# Sequence edits to a minibinder against a bacterial DUF4065 domain protein

## Target and site

The target was a DUF4065 domain-containing protein from Bacteria. The binder was a 91-residue minibinder. Structures and binding outcomes alike were computed; nothing here was measured in an experiment.

Target sequence: MENIMQVSAYIYNRYKAEFGQRIDEMKLHKLLYLAQRESFIQNDKPLFNATFYGWKYGPILKEIHGAYQNDSFAAAIPKEIIARLVPIIDKVFSDYAEKSSWSLSRLTHGEISWKNSRVGVPQAANSDNAIKTEDIRQDAIRVRERREMLNQYGLL

Starting binder sequence: MAKRKFSEEAEEVIERLERLKESLIKSLKEGELTEDELYHFLFKLFKLYEEYRKYSGGFSGDEFRKESLDIAFEIFELYDEAEGEEDEEER

Predicted complex (target, then binder):
Amino acid sequence: MENIMQVSAYIYNRYKAEFGQRIDEMKLHKLLYLAQRESFIQNDKPLFNATFYGWKYGPILKEIHGAYQNDSFAAAIPKEIIARLVPIIDKVFSDYAEKSSWSLSRLTHGEISWKNSRVGVPQAANSDNAIKTEDIRQDAIRVRERREMLNQYGLL
Amino acid sequence: MAKRKFSEEAEEVIERLERLKESLIKSLKEGELTEDELYHFLFKLFKLYEEYRKYSGGFSGDEFRKESLDIAFEIFELYDEAEGEEDEEER
Repeated sequence: MENIMQVSAYIYNRYKAEFGQRIDEMKLHKLLYLAQRESFIQNDKPLFNATFYGWKYGPILKEIHGAYQNDSFAAAIPKEIIARLVPIIDKVFSDYAEKSSWSLSRLTHGEISWKNSRVGVPQAANSDNAIKTEDIRQDAIRVRERREMLNQYGLL
Repeated sequence: MAKRKFSEEAEEVIERLERLKESLIKSLKEGELTEDELYHFLFKLFKLYEEYRKYSGGFSGDEFRKESLDIAFEIFELYDEAEGEEDEEER
């Protein structure tokens, strides 16, 4: 499994290089969630060992909030680590990086993982209920099956 | 892009597509759509896009493919967001 801070730094700096602006914090959290899900899709295992929480606007990593506020993403990342991240992050960027933070927030509201963390939580409230990693794997299975169906139709 | 001599047939296919999308969205909001029915609607949308391509006057396969994908993902997002809320209403 990869280090969450190295994955975050890679996404953060790649976004700045590709889009010419600092990634919005909300979008960073969503792209990290989608990267974790993508690792389950491609490799049937998590990319990193970190806990998401079911906040109102979608999955949130508490570790990243402080790092983002302090702009703590400058460390260089070894080439061999980048090479392991590229297959996952290329797909995540291709599919999602151009979407707005609002669009990504709405997308994660359809996730089994997020919905299960919201049981018993008022709609307007943030929740410190942890998102179960197994529920992220269930979302990944659903996405993989849909990709297989679309590929069978010649769309992918 | 598409030639201006697209026929009344192309316009008719576009209208059928919009009606099918509206029917699907209505079924999603009313909680009447199963996953099998969702995939059957998506198959129908794909067949309508194939029919539209016949009347569009040329091969723009990547644009057609991308537009079809965008519709499929939009429908999946709507379905996923609505799932569960409708189950609560059925109890």

The site combined two kinds of surface. Target helices supplied positive charge through Arg106, Lys115, Arg142 and Arg146, and a greasy patch through Met149, Leu150 and Tyr153. The end of the target chain, Gly154 to Leu156, formed an adjoining loop.

In the starting model, binder helix 2 placed Tyr39, Phe43 and Phe46 against the greasy patch and the chain end. Binder helix 3 ran from Arg65, at the chain end, to Asp80 and Glu81, among the target's basic residues. Each edit below was made on the running best, which at first was the starting design.

## Trial 1: Asp80Tyr

Asp80, on binder helix 3, formed salt bridges with target Arg142 and Arg146, lay against Gly110 and Arg142, and made a hydrogen bond to Lys115 through its own backbone. The edit put a large aromatic ring there. According to the prediction, the Asp80Tyr variant bound the target far worse than the running best, which stayed unchanged. The model gave no reliable placement for Tyr80. The likely reason is the loss of the negative charge that had paired with two arginines.

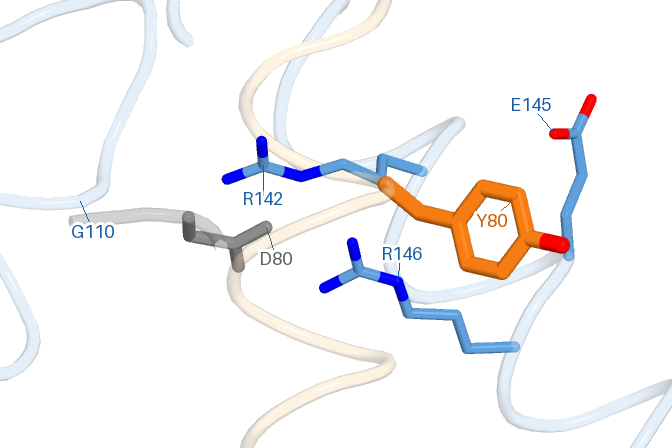
Asp80Tyr laid onto the earlier design's pose, with the old side chain gray, the new one orange, and target residues Gly110, Arg142, Glu145 and Arg146 blue. Dashes in these pictures mark polar contacts in a single prediction; the text counts only contacts that most of the models share.

## Trial 2: Leu42Met

Leu42, on binder helix 2, made only slight contact with target Met149. The edit exchanged it for a longer, flexible hydrophobic residue. With Leu42Met in place, predicted binding was about the same as for the running best, so the edit was not kept. Met42 rested more fully on Met149, but one greasy side chain had replaced another, which probably changed little.

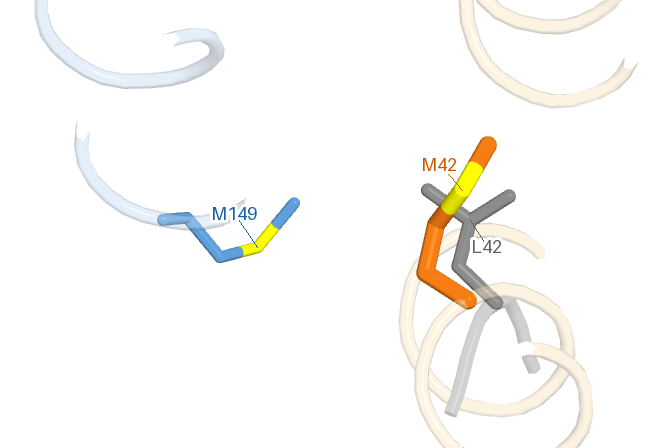
Leu42Met beside target residue Met149.

## Trial 3: Leu69Val

Leu69, on binder helix 3, touched target Leu150, Leu155 and Leu156. Valine is shorter but equally nonpolar. Predicted change in binding for Leu69Val: essentially none, and the running best stood. Val69 kept Leu155 and Leu156 but lost Leu150, which binder Ala72 now touched instead. The backbone hydrogen bond from binder Glu83 to Lys115 also disappeared. The substitute contact from Ala72 may have helped offset the losses.

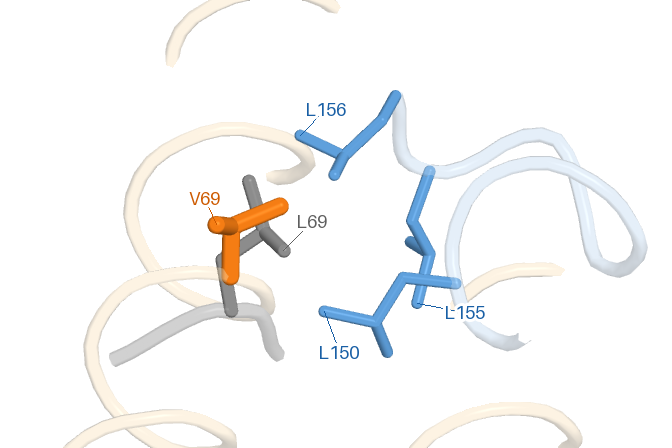
Leu69Val beside target residues Leu150, Leu155 and Leu156.

## Trial 4: Asp80Thr

This edit returned to Asp80, with its salt bridges to target Arg142 and Arg146, and substituted a small, polar, uncharged residue. If Asp80Thr is made, the binder is predicted to bind the target much worse; it was not carried forward. No dependable pose emerged for Thr80. Polarity alone was apparently no replacement for a negative charge facing two arginines.

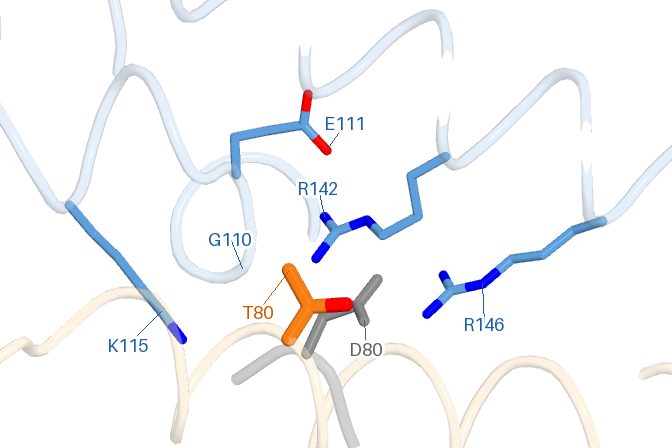
Asp80Thr laid onto the earlier design's pose, with target residues Gly110, Glu111, Lys115, Arg142 and Arg146.

## Trial 5: Leu42Val

Leu42 still had only its slight contact with target Met149. Here it was exchanged for the smaller, branched valine. A quick pass on Leu42Val: the edit seemed to help predicted binding, and it was carried forward in the new running best. Val42 settled against both Met149 and Tyr153, and binder Glu81 gained a backbone hydrogen bond to Lys115, while binder Phe46 lost its contact with Leu155. The added nonpolar contact with Tyr153, which Met42 had not made, may account for the gain.

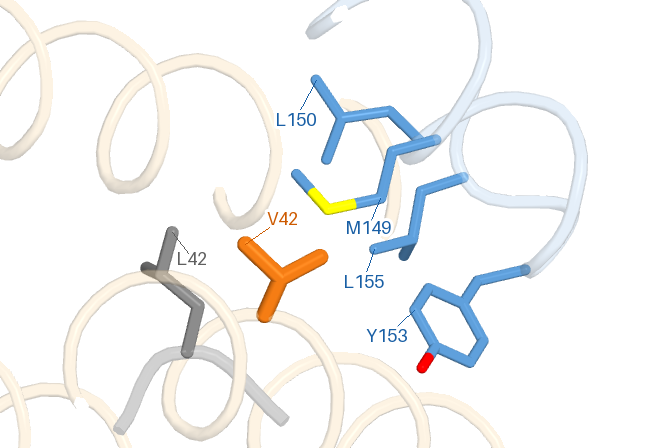
Leu42Val beside target residues Met149, Leu150, Tyr153 and Leu155.

## Trial 6: Glu83Ile

Glu83, in a binder loop, formed a salt bridge with target Arg142 and a backbone hydrogen bond to Lys115. Isoleucine is nonpolar and uncharged. According to the prediction, the Glu83Ile variant bound the target worse than the running best, which was retained. Ile83 only grazed Lys115. Binder Asp80 lost its packing against Arg142, and Glu81 lost its backbone hydrogen bond, although its side chain now lay against Arg106. Removing a negative charge from this basic surface probably contributed.

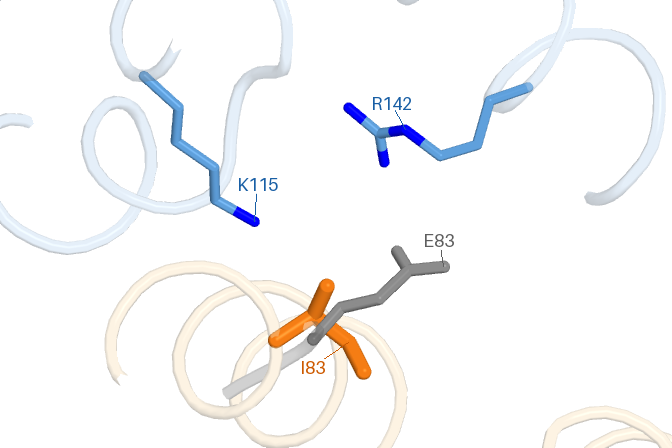
Glu83Ile beside target residues Lys115 and Arg142.

## Trial 7: Tyr49Phe + Phe76Tyr

Two edits were made together. Tyr49, on binder helix 2, touched target Leu155 and lost its hydroxyl; Phe76, on binder helix 3, lay against Arg146 and Met149 and gained one. With Tyr49Phe + Phe76Tyr in place, predicted binding was far weaker than for the running best, and neither edit was kept. Neither new residue could be placed with confidence, and the pair alone could not show which edit was responsible.

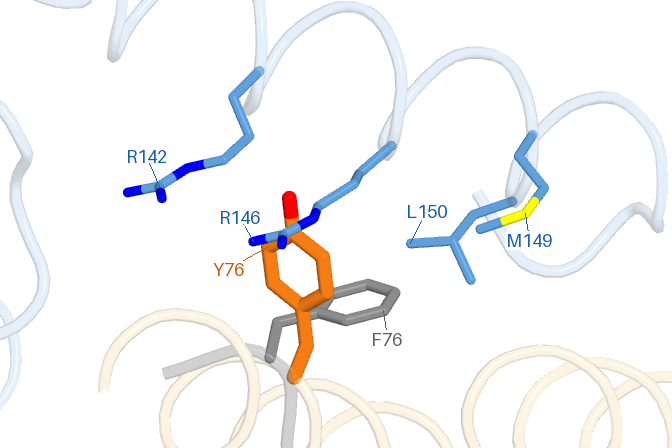
Phe76Tyr laid onto the earlier design's pose, with target residues Arg142, Arg146, Met149 and Leu150.

## Trial 8: Arg65Glu

Arg65, on binder helix 3, lay against target Leu155 and used its side chain to hydrogen-bond that residue's backbone. The edit reversed its charge. Predicted change in binding for Arg65Glu: a large decrease, so the running best stood. The contacts of Glu65 could not be read from the uncertain model. A shorter, negatively charged side chain was probably a poor stand-in for arginine at the chain end.

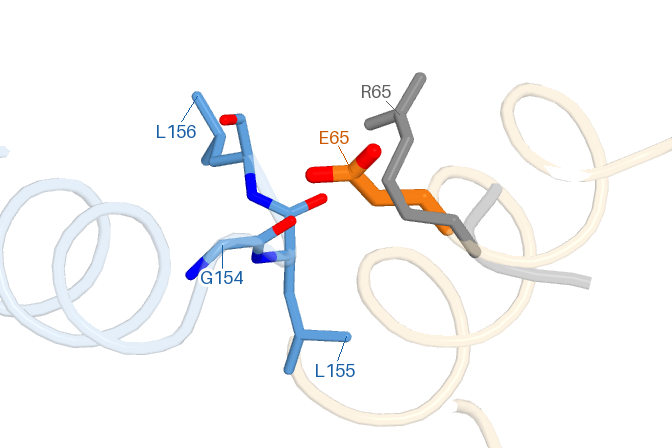
Arg65Glu laid onto the earlier design's pose, with target residues Gly154, Leu155 and Leu156.

## Trial 9: Phe76Tyr

Phe76, in contact with target Arg146 and Met149, was now changed alone. If Phe76Tyr is made, the binder is predicted to bind the target much worse, and the edit was rejected. The model was again too uncertain to show new contacts. This edit was therefore enough by itself to cause a large predicted loss, leaving the effect of Tyr49Phe unresolved. The added polar hydroxyl may have suited the greasy surroundings poorly.

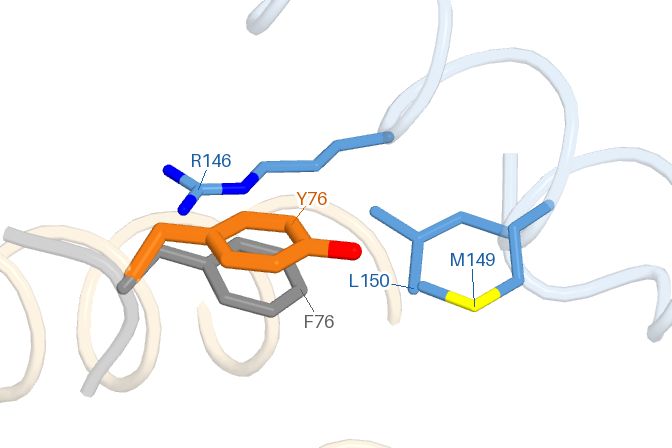
Phe76Tyr laid onto the earlier design's pose, with target residues Arg146, Met149 and Leu150.

## Trial 10: Arg65Leu

Arg65, with its side-chain hydrogen bond to the backbone of target Leu155, was this time replaced by a nonpolar residue. A quick pass on Arg65Leu: the edit seemed to hurt predicted binding severely, and the running best was unchanged. Leu65 had no trustworthy placement. Leucine could offer greasy contact but not the hydrogen bond, which probably mattered.

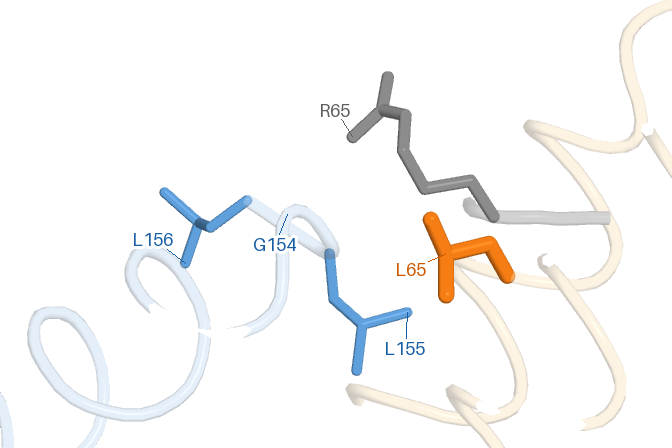
Arg65Leu laid onto the earlier design's pose, with target residues Gly154, Leu155 and Leu156.

## Trial 11: Glu77Lys

Glu77, on binder helix 3, lay against target Leu107. The edit exchanged its negative charge for a positive one. According to the prediction, the Glu77Lys variant bound the target far worse than the running best and was set aside. No confident position was found for Lys77. Repulsion from the site's basic residues is a plausible cause.

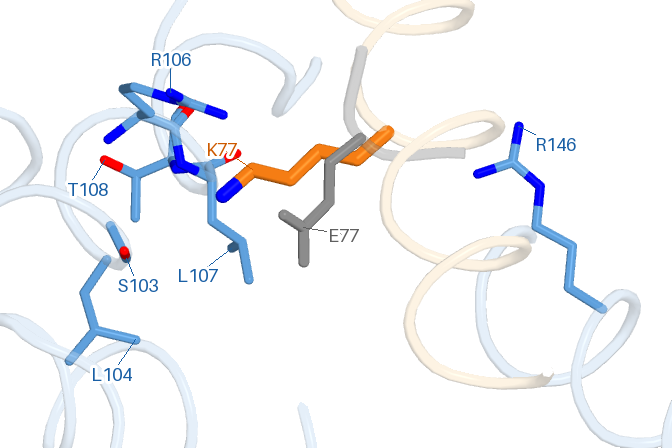
Glu77Lys laid onto the earlier design's pose, with target residues Ser103, Leu104, Arg106, Leu107, Thr108 and Arg146.

## Trial 12: Phe73Asn

Phe73, on binder helix 3, lay against target Leu150. Asparagine is smaller and polar. With Phe73Asn in place, predicted binding was stronger than for the running best, and the edit was carried forward alongside Leu42Val. Asn73 made only slight contact with Leu150. Binder Leu69 lost Leu150 and Leu155, and Glu81 lost its backbone hydrogen bond to Lys115. These contacts do not explain the gain.

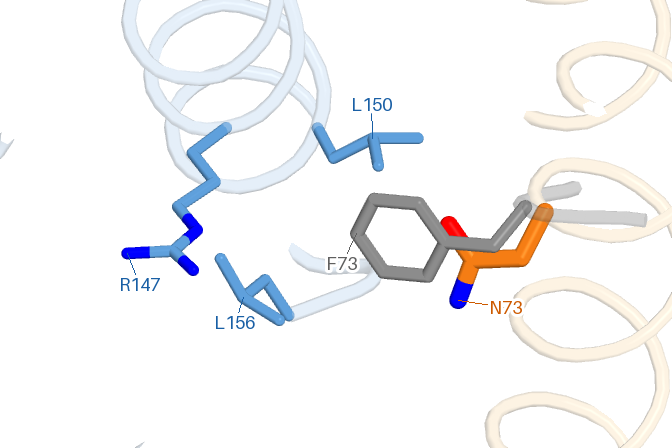
Phe73Asn beside target residues Arg147, Leu150 and Leu156.

## Trial 13: Glu77Met + Asp80Ser

Two neighboring acidic residues on binder helix 3 were replaced together. Glu77 touched target Leu107 and now formed a salt bridge with Lys99; Asp80 held its salt bridges with Arg142 and Arg146. Predicted change in binding for Glu77Met + Asp80Ser: a large decrease, with the running best retained. Neither replacement was confidently placed. Losing two negative charges probably hurt, but the separate contributions cannot be divided.

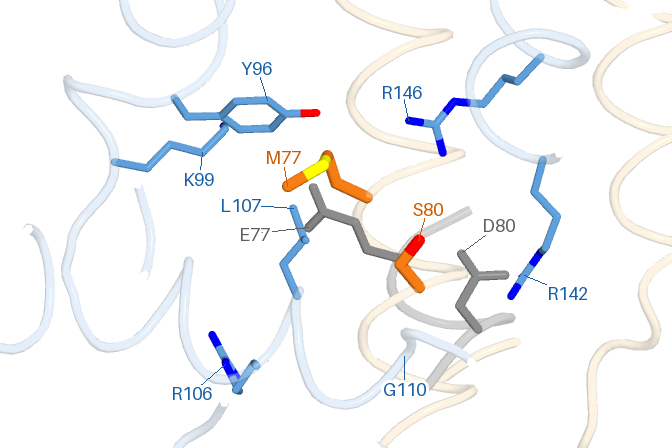
Glu77Met + Asp80Ser with target residues Tyr96, Lys99, Arg106, Leu107, Gly110, Arg142 and Arg146.

## Trial 14: Leu78Asp

Leu78, on binder helix 3, had no steady contact with the target. The edit introduced a negative charge. If Leu78Asp is made, the binder is predicted to bind the target much worse; it was not kept. Asp78 had no reliable pose. Target contacts do not explain the loss, though the leucine may have supported the binder's own fold.

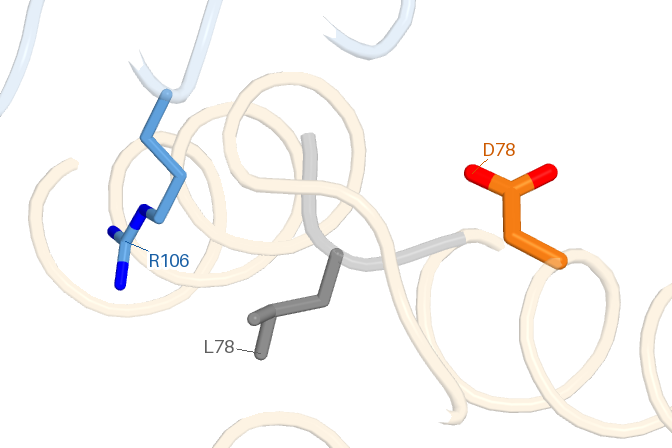
Leu78Asp laid onto the earlier design's pose, with target residue Arg106.

## Trial 15: Asp80Leu

Asp80, still bridging target Arg142 and Arg146, was exchanged for a nonpolar residue of moderate size. A quick pass on Asp80Leu: the edit seemed to hurt predicted binding badly, and the running best remained. Leu80 could not be placed reliably. Like tyrosine and threonine here, leucine carries no charge to pair with the arginines.

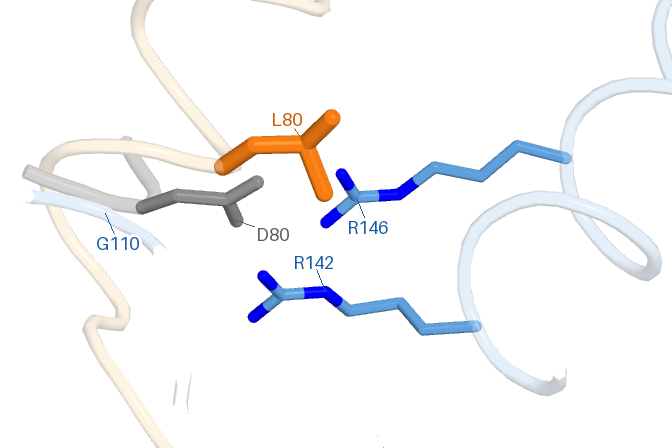
Asp80Leu laid onto the earlier design's pose, with target residues Gly110, Arg142 and Arg146.

## Trial 16: Tyr49Asn + Gly57Ser

Tyr49, on binder helix 2, lay against target Leu155, while Gly57, in a binder loop, had no steady target contact. Both received small polar side chains. According to the prediction, the Tyr49Asn + Gly57Ser variant bound the target better than the running best, and both edits were carried forward. Asn49 only brushed Leu155, and Ser57 still made no steady contact. Binder Leu69 and Phe76 each gained contact with Leu150, which may have helped. The gain belongs to the pair.

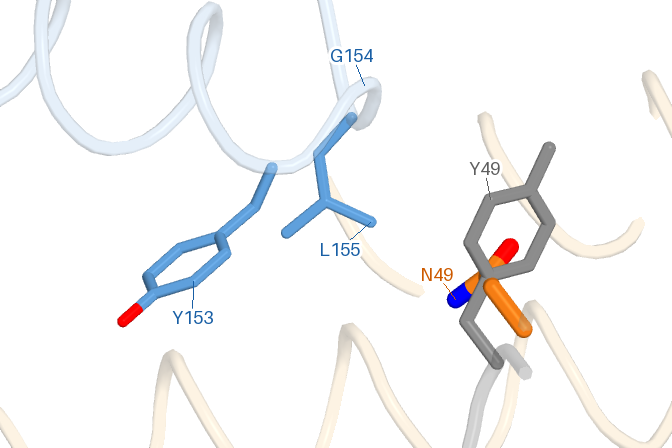
Tyr49Asn beside target residues Tyr153, Gly154 and Leu155.

## Final design

The overall best design was the one from trial 16, carrying Leu42Val, Phe73Asn, Tyr49Asn and Gly57Ser. It was predicted to bind far better than the starting design, with a confidently modelled interface.

Final binder sequence: MAKRKFSEEAEEVIERLERLKESLIKSLKEGELTEDELYHFVFKLFKLNEEYRKYSSGFSGDEFRKESLDIANEIFELYDEAEGEEDEEER

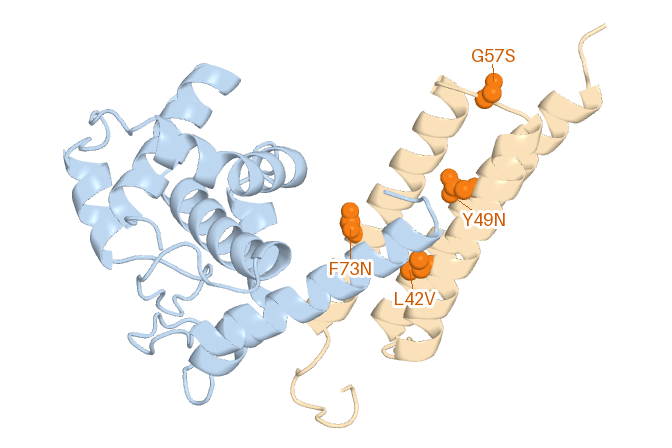
The whole final complex, with the target pale blue, the binder pale orange, and side chains that differ from the start shown as orange spheres.

## What this target wants from a binder

The predictions favor a negative charge at binder position 80, facing target Arg142 and Arg146. Tyrosine, threonine and leucine each failed there alone, and serine failed alongside Glu77Met. Glutamate is favored over lysine at position 77; methionine was tried only in that failed pair. At position 83, glutamate is favored over isoleucine.

At the target's chain end, arginine is favored at position 65, where its side chain reaches the backbone of Leu155; neither glutamate nor leucine sufficed. Against the greasy patch, position 76 favors phenylalanine over tyrosine, and position 42 favors valine, with leucine and methionine about equal behind it. Position 69 accepted leucine or valine.

More greasy contact was not always better: asparagine was favored over phenylalanine at position 73, for reasons the contacts leave open. Asparagine at 49 was favorable only as tested, together with serine at 57. The predictions advise against removing or reversing the acidic charges facing the basic surface, adding a hydroxyl at position 76, or placing a charge at position 78, even though Leu78 itself had no steady target contact.